# Tuning a minibinder against an iron-sulfur cluster assembly accessory protein

The starting design was an 82-residue minibinder whose third strand lay alongside a strand of the target, an iron-sulfur cluster assembly accessory protein from a Betaproteobacteria bacterium.

Target sequence: MITITQNAAERIRQSATESGMESPVLRVAAKPAADGTLEFGMGFDQERPGDTTVKLDGIVVVVAEPSREYVEGTRIDFVEMEPGDFRFIFAPAGEAGEP

Starting binder sequence: MKEKVVKRLKKRIKGFVKELNKKGYKVKVDALEKGKYLYVDVIVKEGDKEPLFFVMQLSKNDEEGWDDQFEMADEFAKNVLN

All structures and binding outcomes here were predicted by computation, and none was measured.

Binder Val55 and Gln57 formed backbone hydrogen bonds with target Met42 and Phe40, and both packed against target Phe90. On one side of this pairing, the binder's first two strands met target Met81 and Arg87. On the other, its second helix covered target Ala29, Lys31 and Gly41.

Each step made substitutions in the template, the best binder so far, beginning with the starting design.

## Step 1: Tyr39→Phe, Phe76→Leu, Asn79→Glu

Binder Tyr39 lay against target Met81, Arg87 and Ile89. In the second helix, Phe76 covered target Arg27, Gly43 and Asp45, and Asn79 hydrogen-bonded to that aspartate.

Predicted affinity was essentially unchanged, and the template stayed. Phe39 kept the packing, while Leu76 lost target Gly43. Glu79 gained a salt bridge to target Arg48 but sat near the like-charged Asp45, so attraction and repulsion may have cancelled.

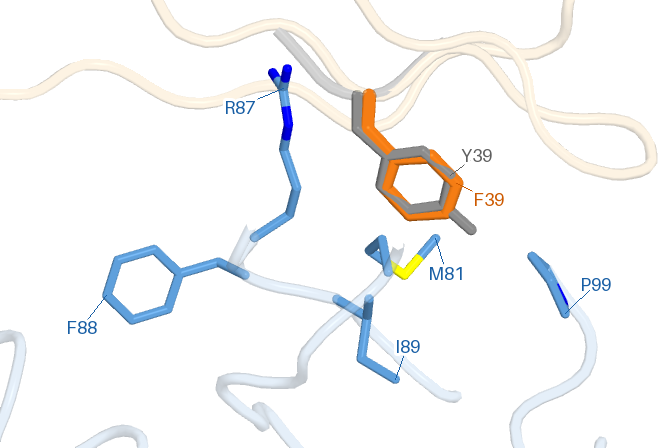
Tyr39→Phe near target Met81, Arg87 and Ile89, with the old side chain gray, the new one orange and target residues blue. Dashes in these pictures mark polar contacts in a single prediction; some don't hold up in repeat predictions, and the text doesn't count them.

## Step 2: Leu52→Lys, Leu58→His, Asp62→Leu

On the third strand, Leu52 grazed target Ser19 and Leu58 rested on target Glu39. The loop residue Asp62 hydrogen-bonded to the backbone of target Ala34, close to the negative charge of Glu39.

The variant tied with the template and was set aside. His58 hydrogen-bonded to target Glu39, and Lys52 remained peripheral. Leu62 removed both a repulsion and a hydrogen bond, plausibly an even trade.

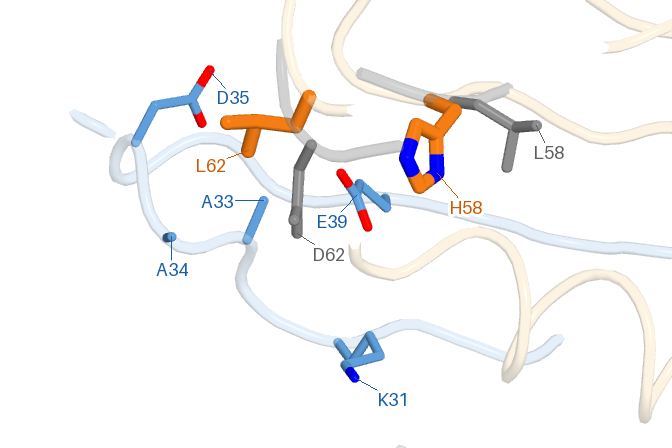
Asp62→Leu and Leu58→His beside target Ala33, Ala34, Asp35 and Glu39.

## Step 3: Glu19→Lys, Tyr39→Phe, Met72→Ile

Glu19, in the binder's first helix, had no lasting target contact. Tyr39 occupied the patch around target Met81, and Met72 spanned target Ala29 and Gly41.

The modelled interaction held level, so nothing was kept. Lys19 made no contact, and Ile72 retained only target Ala29. Phe39 preserved the tyrosine's contacts, suggesting that the hydroxyl was dispensable.

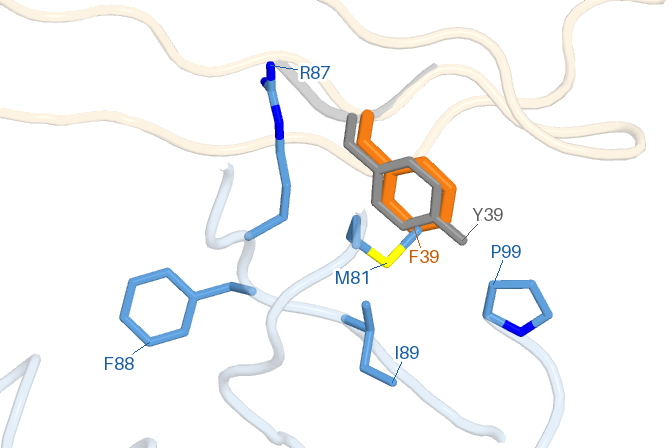
Tyr39→Phe against target Met81, Arg87 and Ile89.

## Step 4: Glu50→Gln, Val55→Trp

Binder Glu50 made a backbone hydrogen bond to target Ser19 while lying near the like-charged Glu18. Val55 nestled among target Met42, Phe88 and Phe90.

The score hardly moved, and the template remained. Gln50 removed the repulsion but lost the hydrogen bond. Trp55 preserved the strand pairing and reached target Ser15 and Phe44, but left Phe90, while binder Phe53 left target Phe88. The larger ring apparently just redistributed the packing.

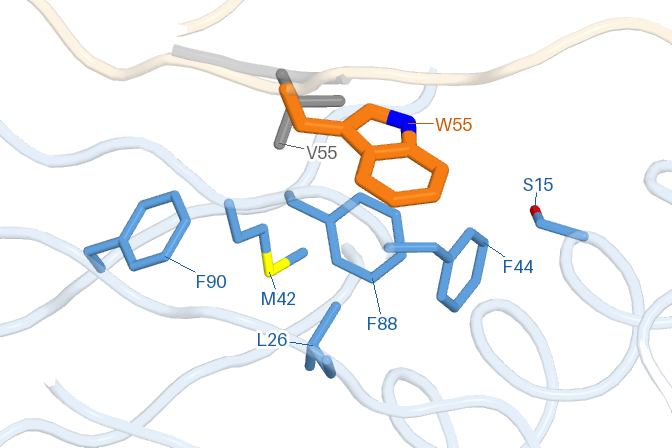
Val55→Trp among target Ser15, Met42, Phe44, Phe88 and Phe90.

## Step 5: Leu58→Arg, Asn61→Gly, Gln69→Ser

Binder Leu58 touched target Glu39, and Asn61 touched target Asp35. From the second helix, Gln69 only skimmed target Lys31 and Glu39 through Gly41.

Predicted affinity stayed about the same, and these were dropped. Target Glu39 gained a salt bridge from Arg58 and a hydrogen bond from Ser69, while Gly61 lost its contact. Such polar bonds may earn little because they replace bonds to water.

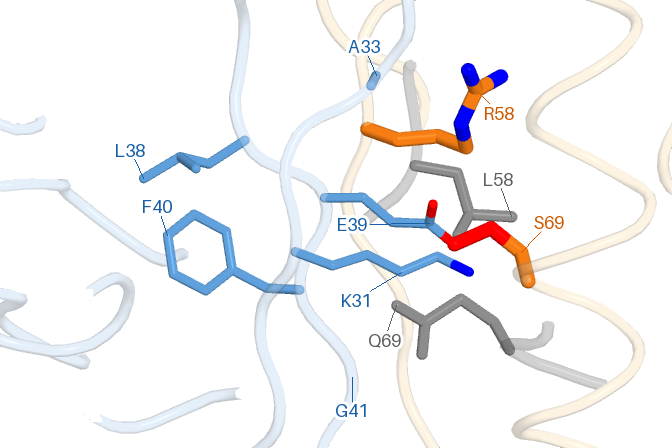
Leu58→Arg and Gln69→Ser around target Lys31, Glu39, Phe40 and Gly41.

## Step 6: Ala31→Glu, Phe53→Leu

Ala31, on the binder's first strand, brushed target Arg87. Phe53, on the third, packed against target Ser15, Met42, Phe44 and Phe88.

The pair was neutral by the score and was not adopted. Glu31 stayed marginal, Leu53 merely grazed target Gly43, and binder Asp30 and Asp41 lost their salt bridges to target Arg87. Binder Glu50 gained backbone bonds to the target helix, but the contacts do not fully explain this tolerance.

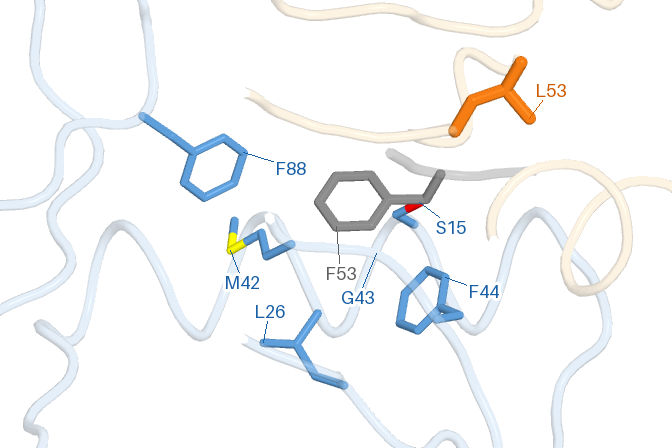
Phe53→Leu near target Ser15, Met42, Phe44 and Phe88.

## Step 7: Glu50→Arg, Leu52→Glu, Gln69→Ser

Binder Glu50 and Leu52 sat by target Ser19, and Gln69 lay loosely over the target strand around Phe40.

With no real shift in modelled binding, the template stood. Arg50 packed along target Glu18 to Gly20 without forming a salt bridge, Glu52 made only glancing contact, and Ser69 again bonded to target Glu39. Reversing the charge at position 50 seemed to offer little.

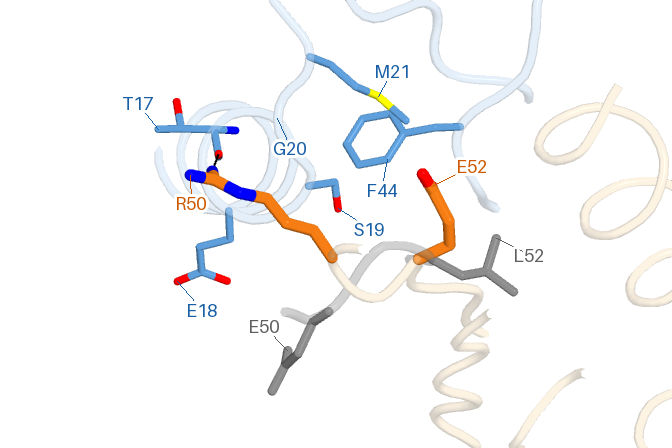
Glu50→Arg and Leu52→Glu near target Glu18, Ser19, Gly20 and Met21.

## Step 8: Asp41→Trp, Glu50→Ile

Asp41, on the binder's second strand, formed a salt bridge with target Arg87, and Glu50 bonded to target Ser19.

The modelled interaction became much weaker, and the variant was discarded. Trp41 pressed against target Met81 and Arg87, Ile50 scarcely met the target helix, and the pose shifted, breaking hydrogen bonds from binder Asp30 and Lys34. Since position 50 had tolerated other residues and step 6 had tolerated losing the salt bridge, tryptophan's bulk was the likelier cause, though it was not tested alone.

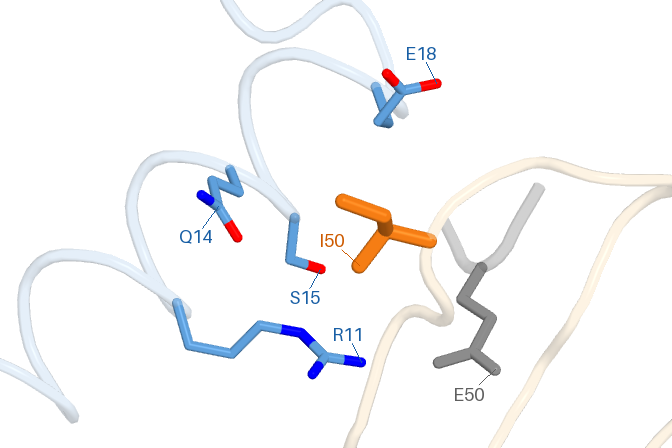
Glu50→Ile near target Arg11, Gln14, Ser15 and Glu18, with the old binder laid onto the new pose.

## Step 9: Leu32→Met, Met72→Thr, Phe76→Leu

Leu32, on the first strand, packed against target Met81 and Arg87. Binder Met72 and Phe76 covered target Ala29 and Arg27, respectively, along with the neighbouring strand.

Predicted affinity showed no clear change, leaving the template in place. Met32 added target Glu82, Thr72 lost contact, and Leu76 kept only target Asp45. This end of the helix appeared to contribute modestly.

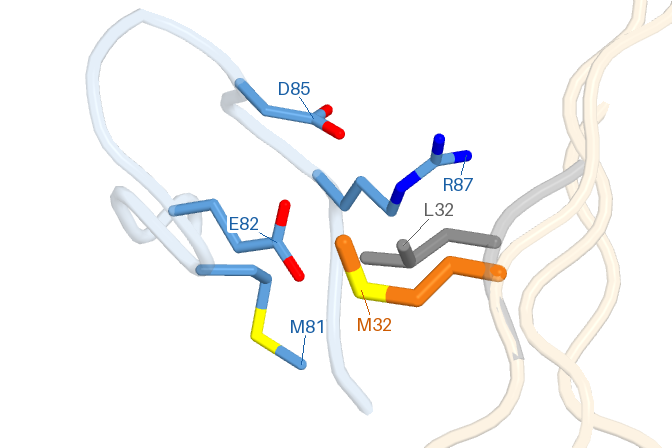
Leu32→Met beside target Met81, Glu82 and Arg87.

## Step 10: Leu32→Ile, Gly65→Ser

Binder Leu32 rested on target Met81 and Arg87, while Gly65 in the second helix lay just within reach of target Lys31 and Glu39.

This variant scored like the template and was not retained. Ile32 exchanged target Met81 for Glu82, and Ser65 touched target Ala33 and hydrogen-bonded to Glu39. Position 32 seemed to accept various aliphatic shapes.

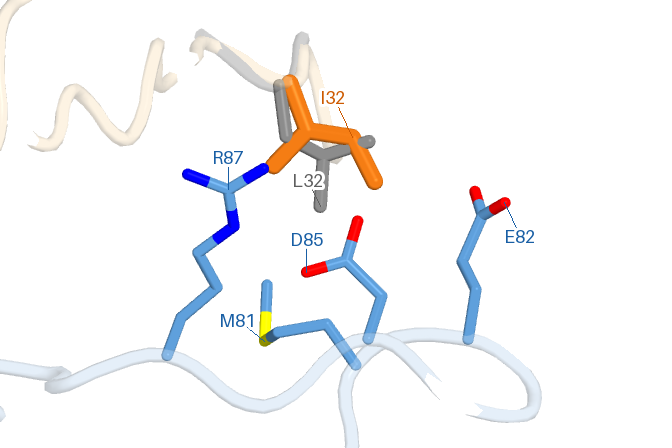
Leu32→Ile beside target Met81, Glu82 and Arg87.

## Step 11: Phe53→Gly, Gln69→Leu

Binder Phe53 filled the space by target Phe44 and Phe88, whereas Gln69 made only faint contacts around target Phe40.

The modelled interaction was comparable, and the template continued. Gly53 gave up the aromatic packing, while Leu69 settled on target Glu39 and Phe40. A gain might have masked a loss, although step 6 also suggested that Phe53 was not essential.

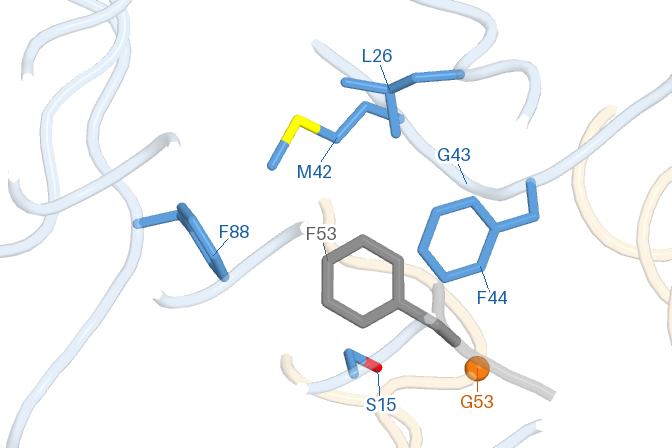
Phe53→Gly near target Ser15, Met42, Phe44 and Phe88.

## Step 12: Pro51→Ile, Gln69→Trp

Pro51, on the third strand, grazed target Ser19. Binder Gln69 faced target Lys31 and Glu39 through Gly41 without packing firmly.

Predicted affinity increased, and this became the template. Trp69 spread across target Ala29 to Lys31 and Glu39 to Gly41, hydrogen-bonding to Glu39, and binder Asp68 gained a salt bridge to target Lys31. Alanine and glycine leave a shallow surface that suits a flat ring, making Trp69 the probable contributor. Ile51 still hardly touched the target, but replacing proline could also have helped the strand.

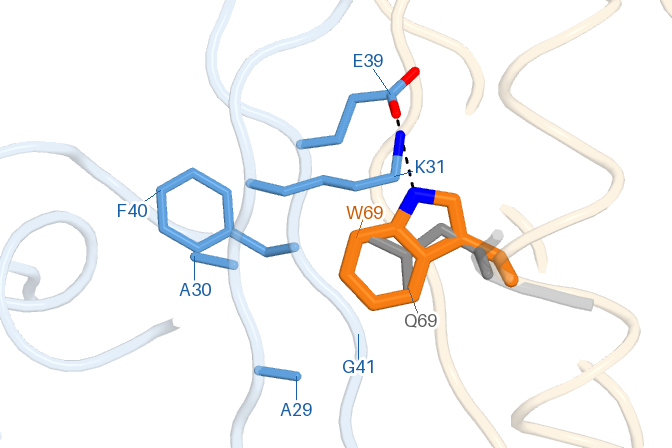
Gln69→Trp over target Ala29, Ala30, Lys31, Glu39, Phe40 and Gly41.

## Step 13: Phe16→Tyr, Tyr37→Arg, Asp48→Lys

Binder Tyr37, on the second strand, now rested on target Thr37. Neither Phe16 in the first helix nor Asp48 in a loop had a persistent target contact.

Together the substitutions were predicted to stabilize the complex, and all were carried forward. Arg37 formed salt bridges with Glu95 and Glu98 in the target's tail and packed on its Pro99. Tyr16 and Lys48 made no steady contact. Added positive charge may have suited this acidic target, though no substitution was isolated.

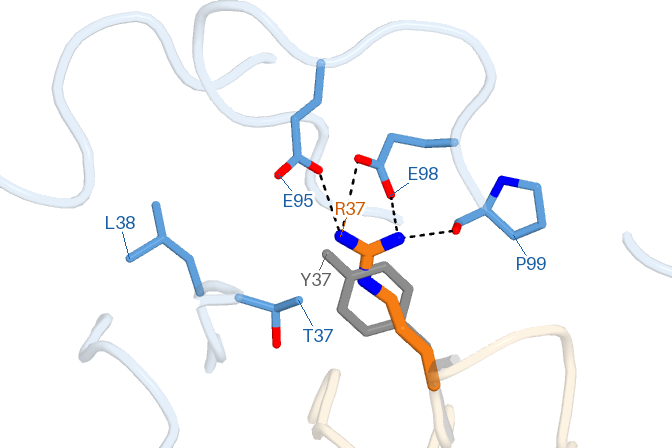
Tyr37→Arg with target Thr37, Glu95, Glu98 and Pro99.

## Step 14: Val42→Ile, Leu52→Ser, Asp62→Asn

Val42, on the second strand, had no regular target contact. Binder Leu52 now packed on target Ser19 and Phe44, and Asp62 still bonded to target Ala34 near Glu39.

Modelled binding was little altered, so the step 13 template stayed. Asn62 turned the repulsion with target Glu39 into a hydrogen bond, but binder Asn61 lost target Asp35, perhaps offsetting this. Ser52 gave up packing, and Ile42 made no contact.

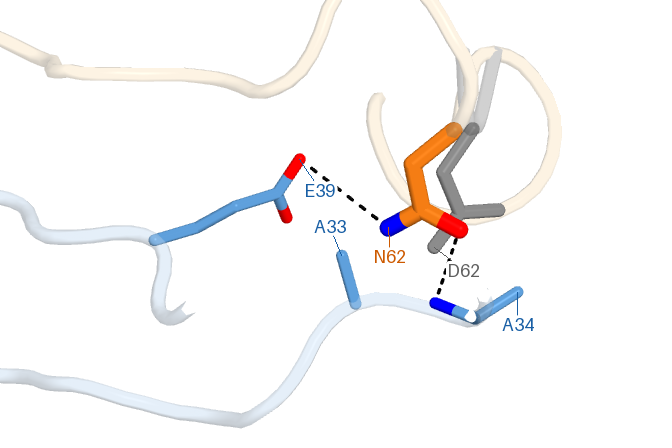
Asp62→Asn beside target Ala33, Ala34 and Glu39.

## Step 15: Glu46→Lys, Leu52→Ser

Glu46, on the binder's second strand, made no stable target contact, while Leu52 lay on target Ser19 and Phe44.

The variant was superior by the score and became the template. Lys46 made no contact and Ser52 only light ones, but binder Glu50 gained hydrogen bonds to target Ser15 and Glu18 as Ile51 lost its own. Ser52 had brought no net gain in step 14, so the charge reversal, or the combination, may have been responsible.

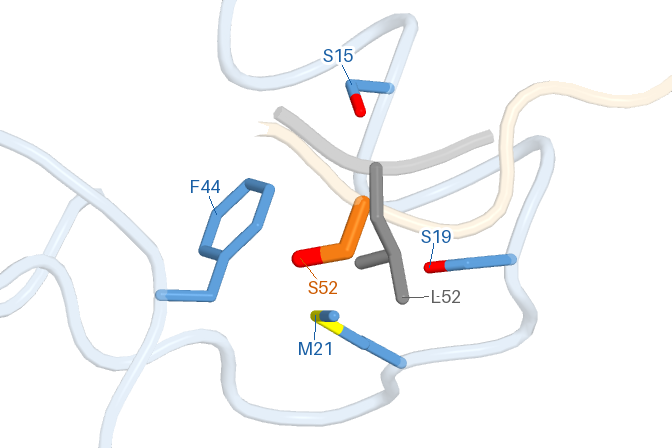
Leu52→Ser near target Ser15, Ser19, Met21 and Phe44.

## Step 16: Ala31→Val, Asn61→Tyr, Asn79→Ile

Binder Ala31 brushed target Arg87, Asn61 packed on target Asp35, and Asn79 now only skimmed target Asp45 and Arg48.

Predicted affinity decreased sharply, and the template was retained. The new side chains made much the same contacts as the old. Binder Asp30 lost its salt bridge to target Arg87, and Phe53 lost target Leu26 and Phe88, but similar losses had been tolerated in step 6. The contacts left so large a drop unexplained.

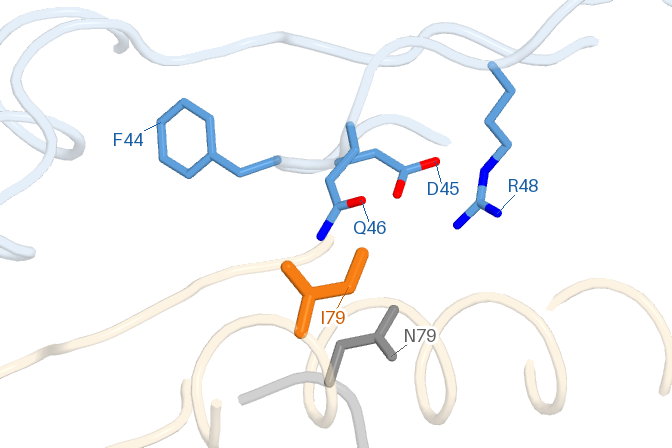
Asn79→Ile near target Asp45, Gln46 and Arg48.

## Step 17: Asp30→Trp, Glu50→Tyr

Asp30, on the first strand, paired with target Arg87. Binder Glu50 now had a salt bridge to target Arg11 and hydrogen bonds to Ser15 and Glu18.

These substitutions were predicted to destabilize the complex and were rejected. Trp30 barely reached target Asp85 and Arg87, while Tyr50 packed on target Arg11 and kept only the backbone bond to Glu18. Losing both salt bridges for little packing probably accounted for the decline.

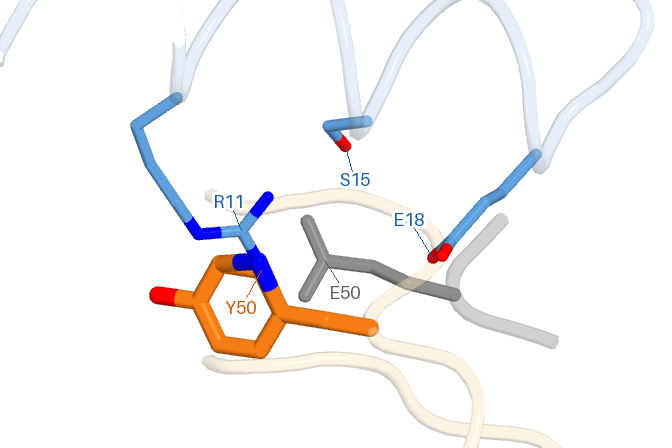
Glu50→Tyr beside target Arg11, Ser15 and Glu18.

## Step 18: Ser52→Leu, Trp69→Phe

Binder Ser52 lightly touched target Ser15, Met21 and Phe44. Trp69 covered the surface around target Ala29 and Gly41 and hydrogen-bonded to Glu39.

The result was inferior by the score, so the template stayed. Phe69, smaller and lacking the indole NH, lost target Ala30 and the hydrogen bond. Leu52 packed on target Phe44, but binder Glu50 lost the bonds gained in step 15. Either substitution could have contributed.

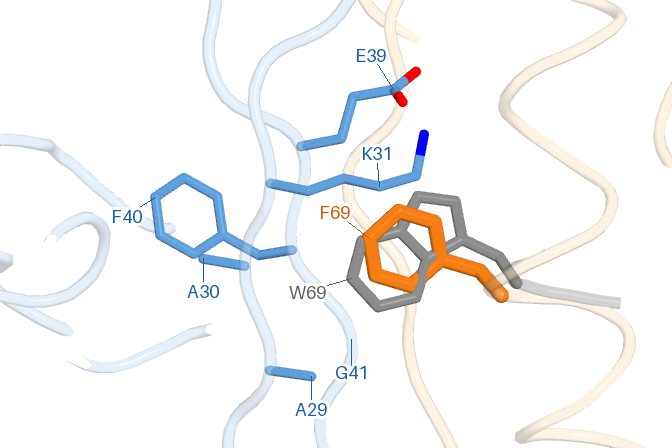
Trp69→Phe over target Ala29, Ala30, Lys31, Glu39, Phe40 and Gly41.

## What the target wants from a binder

The best design came from step 15 and carried Phe16→Tyr, Tyr37→Arg, Glu46→Lys, Asp48→Lys, Pro51→Ile, Leu52→Ser and Gln69→Trp. It was far superior to the start by the score, with a confidently predicted interface.

Final binder sequence: MKEKVVKRLKKRIKGYVKELNKKGYKVKVDALEKGKRLYVDVIVKKGKKEISFFVMQLSKNDEEGWDDWFEMADEFAKNVLN

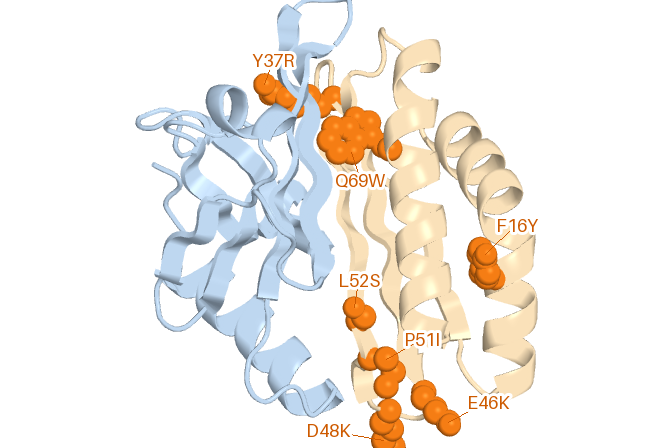
The final complex, with the target pale blue, the binder pale orange and side chains that differ from the start as orange spheres.

The predictions favored a binder strand paired through positions 55 and 57 with target Met42 and Phe40, with a hydrophobic side chain at 55 facing target Phe88. Beside it, they favored tryptophan at binder position 69, covering the shallow surface at target Ala29 and Gly41 and hydrogen-bonding to Glu39.

Around target Met81 and Arg87, the preferred design had an aliphatic residue at binder position 32, an aromatic at 39 and aspartates at 30 and 41. Binder Glu50 and Asp68 complemented target Arg11 and Lys31. Positive residues at binder positions 37, 46 and 48 accompanied predicted gains, although none held a steady contact in the final model.

The predictions argued against bulky replacements for the acidic residues facing target Arg87 and Arg11, and against a smaller ring at binder position 69, with the caution that each was tried alongside another substitution. Extra polar bonds to target Glu39, without broader packing, brought no predicted gain.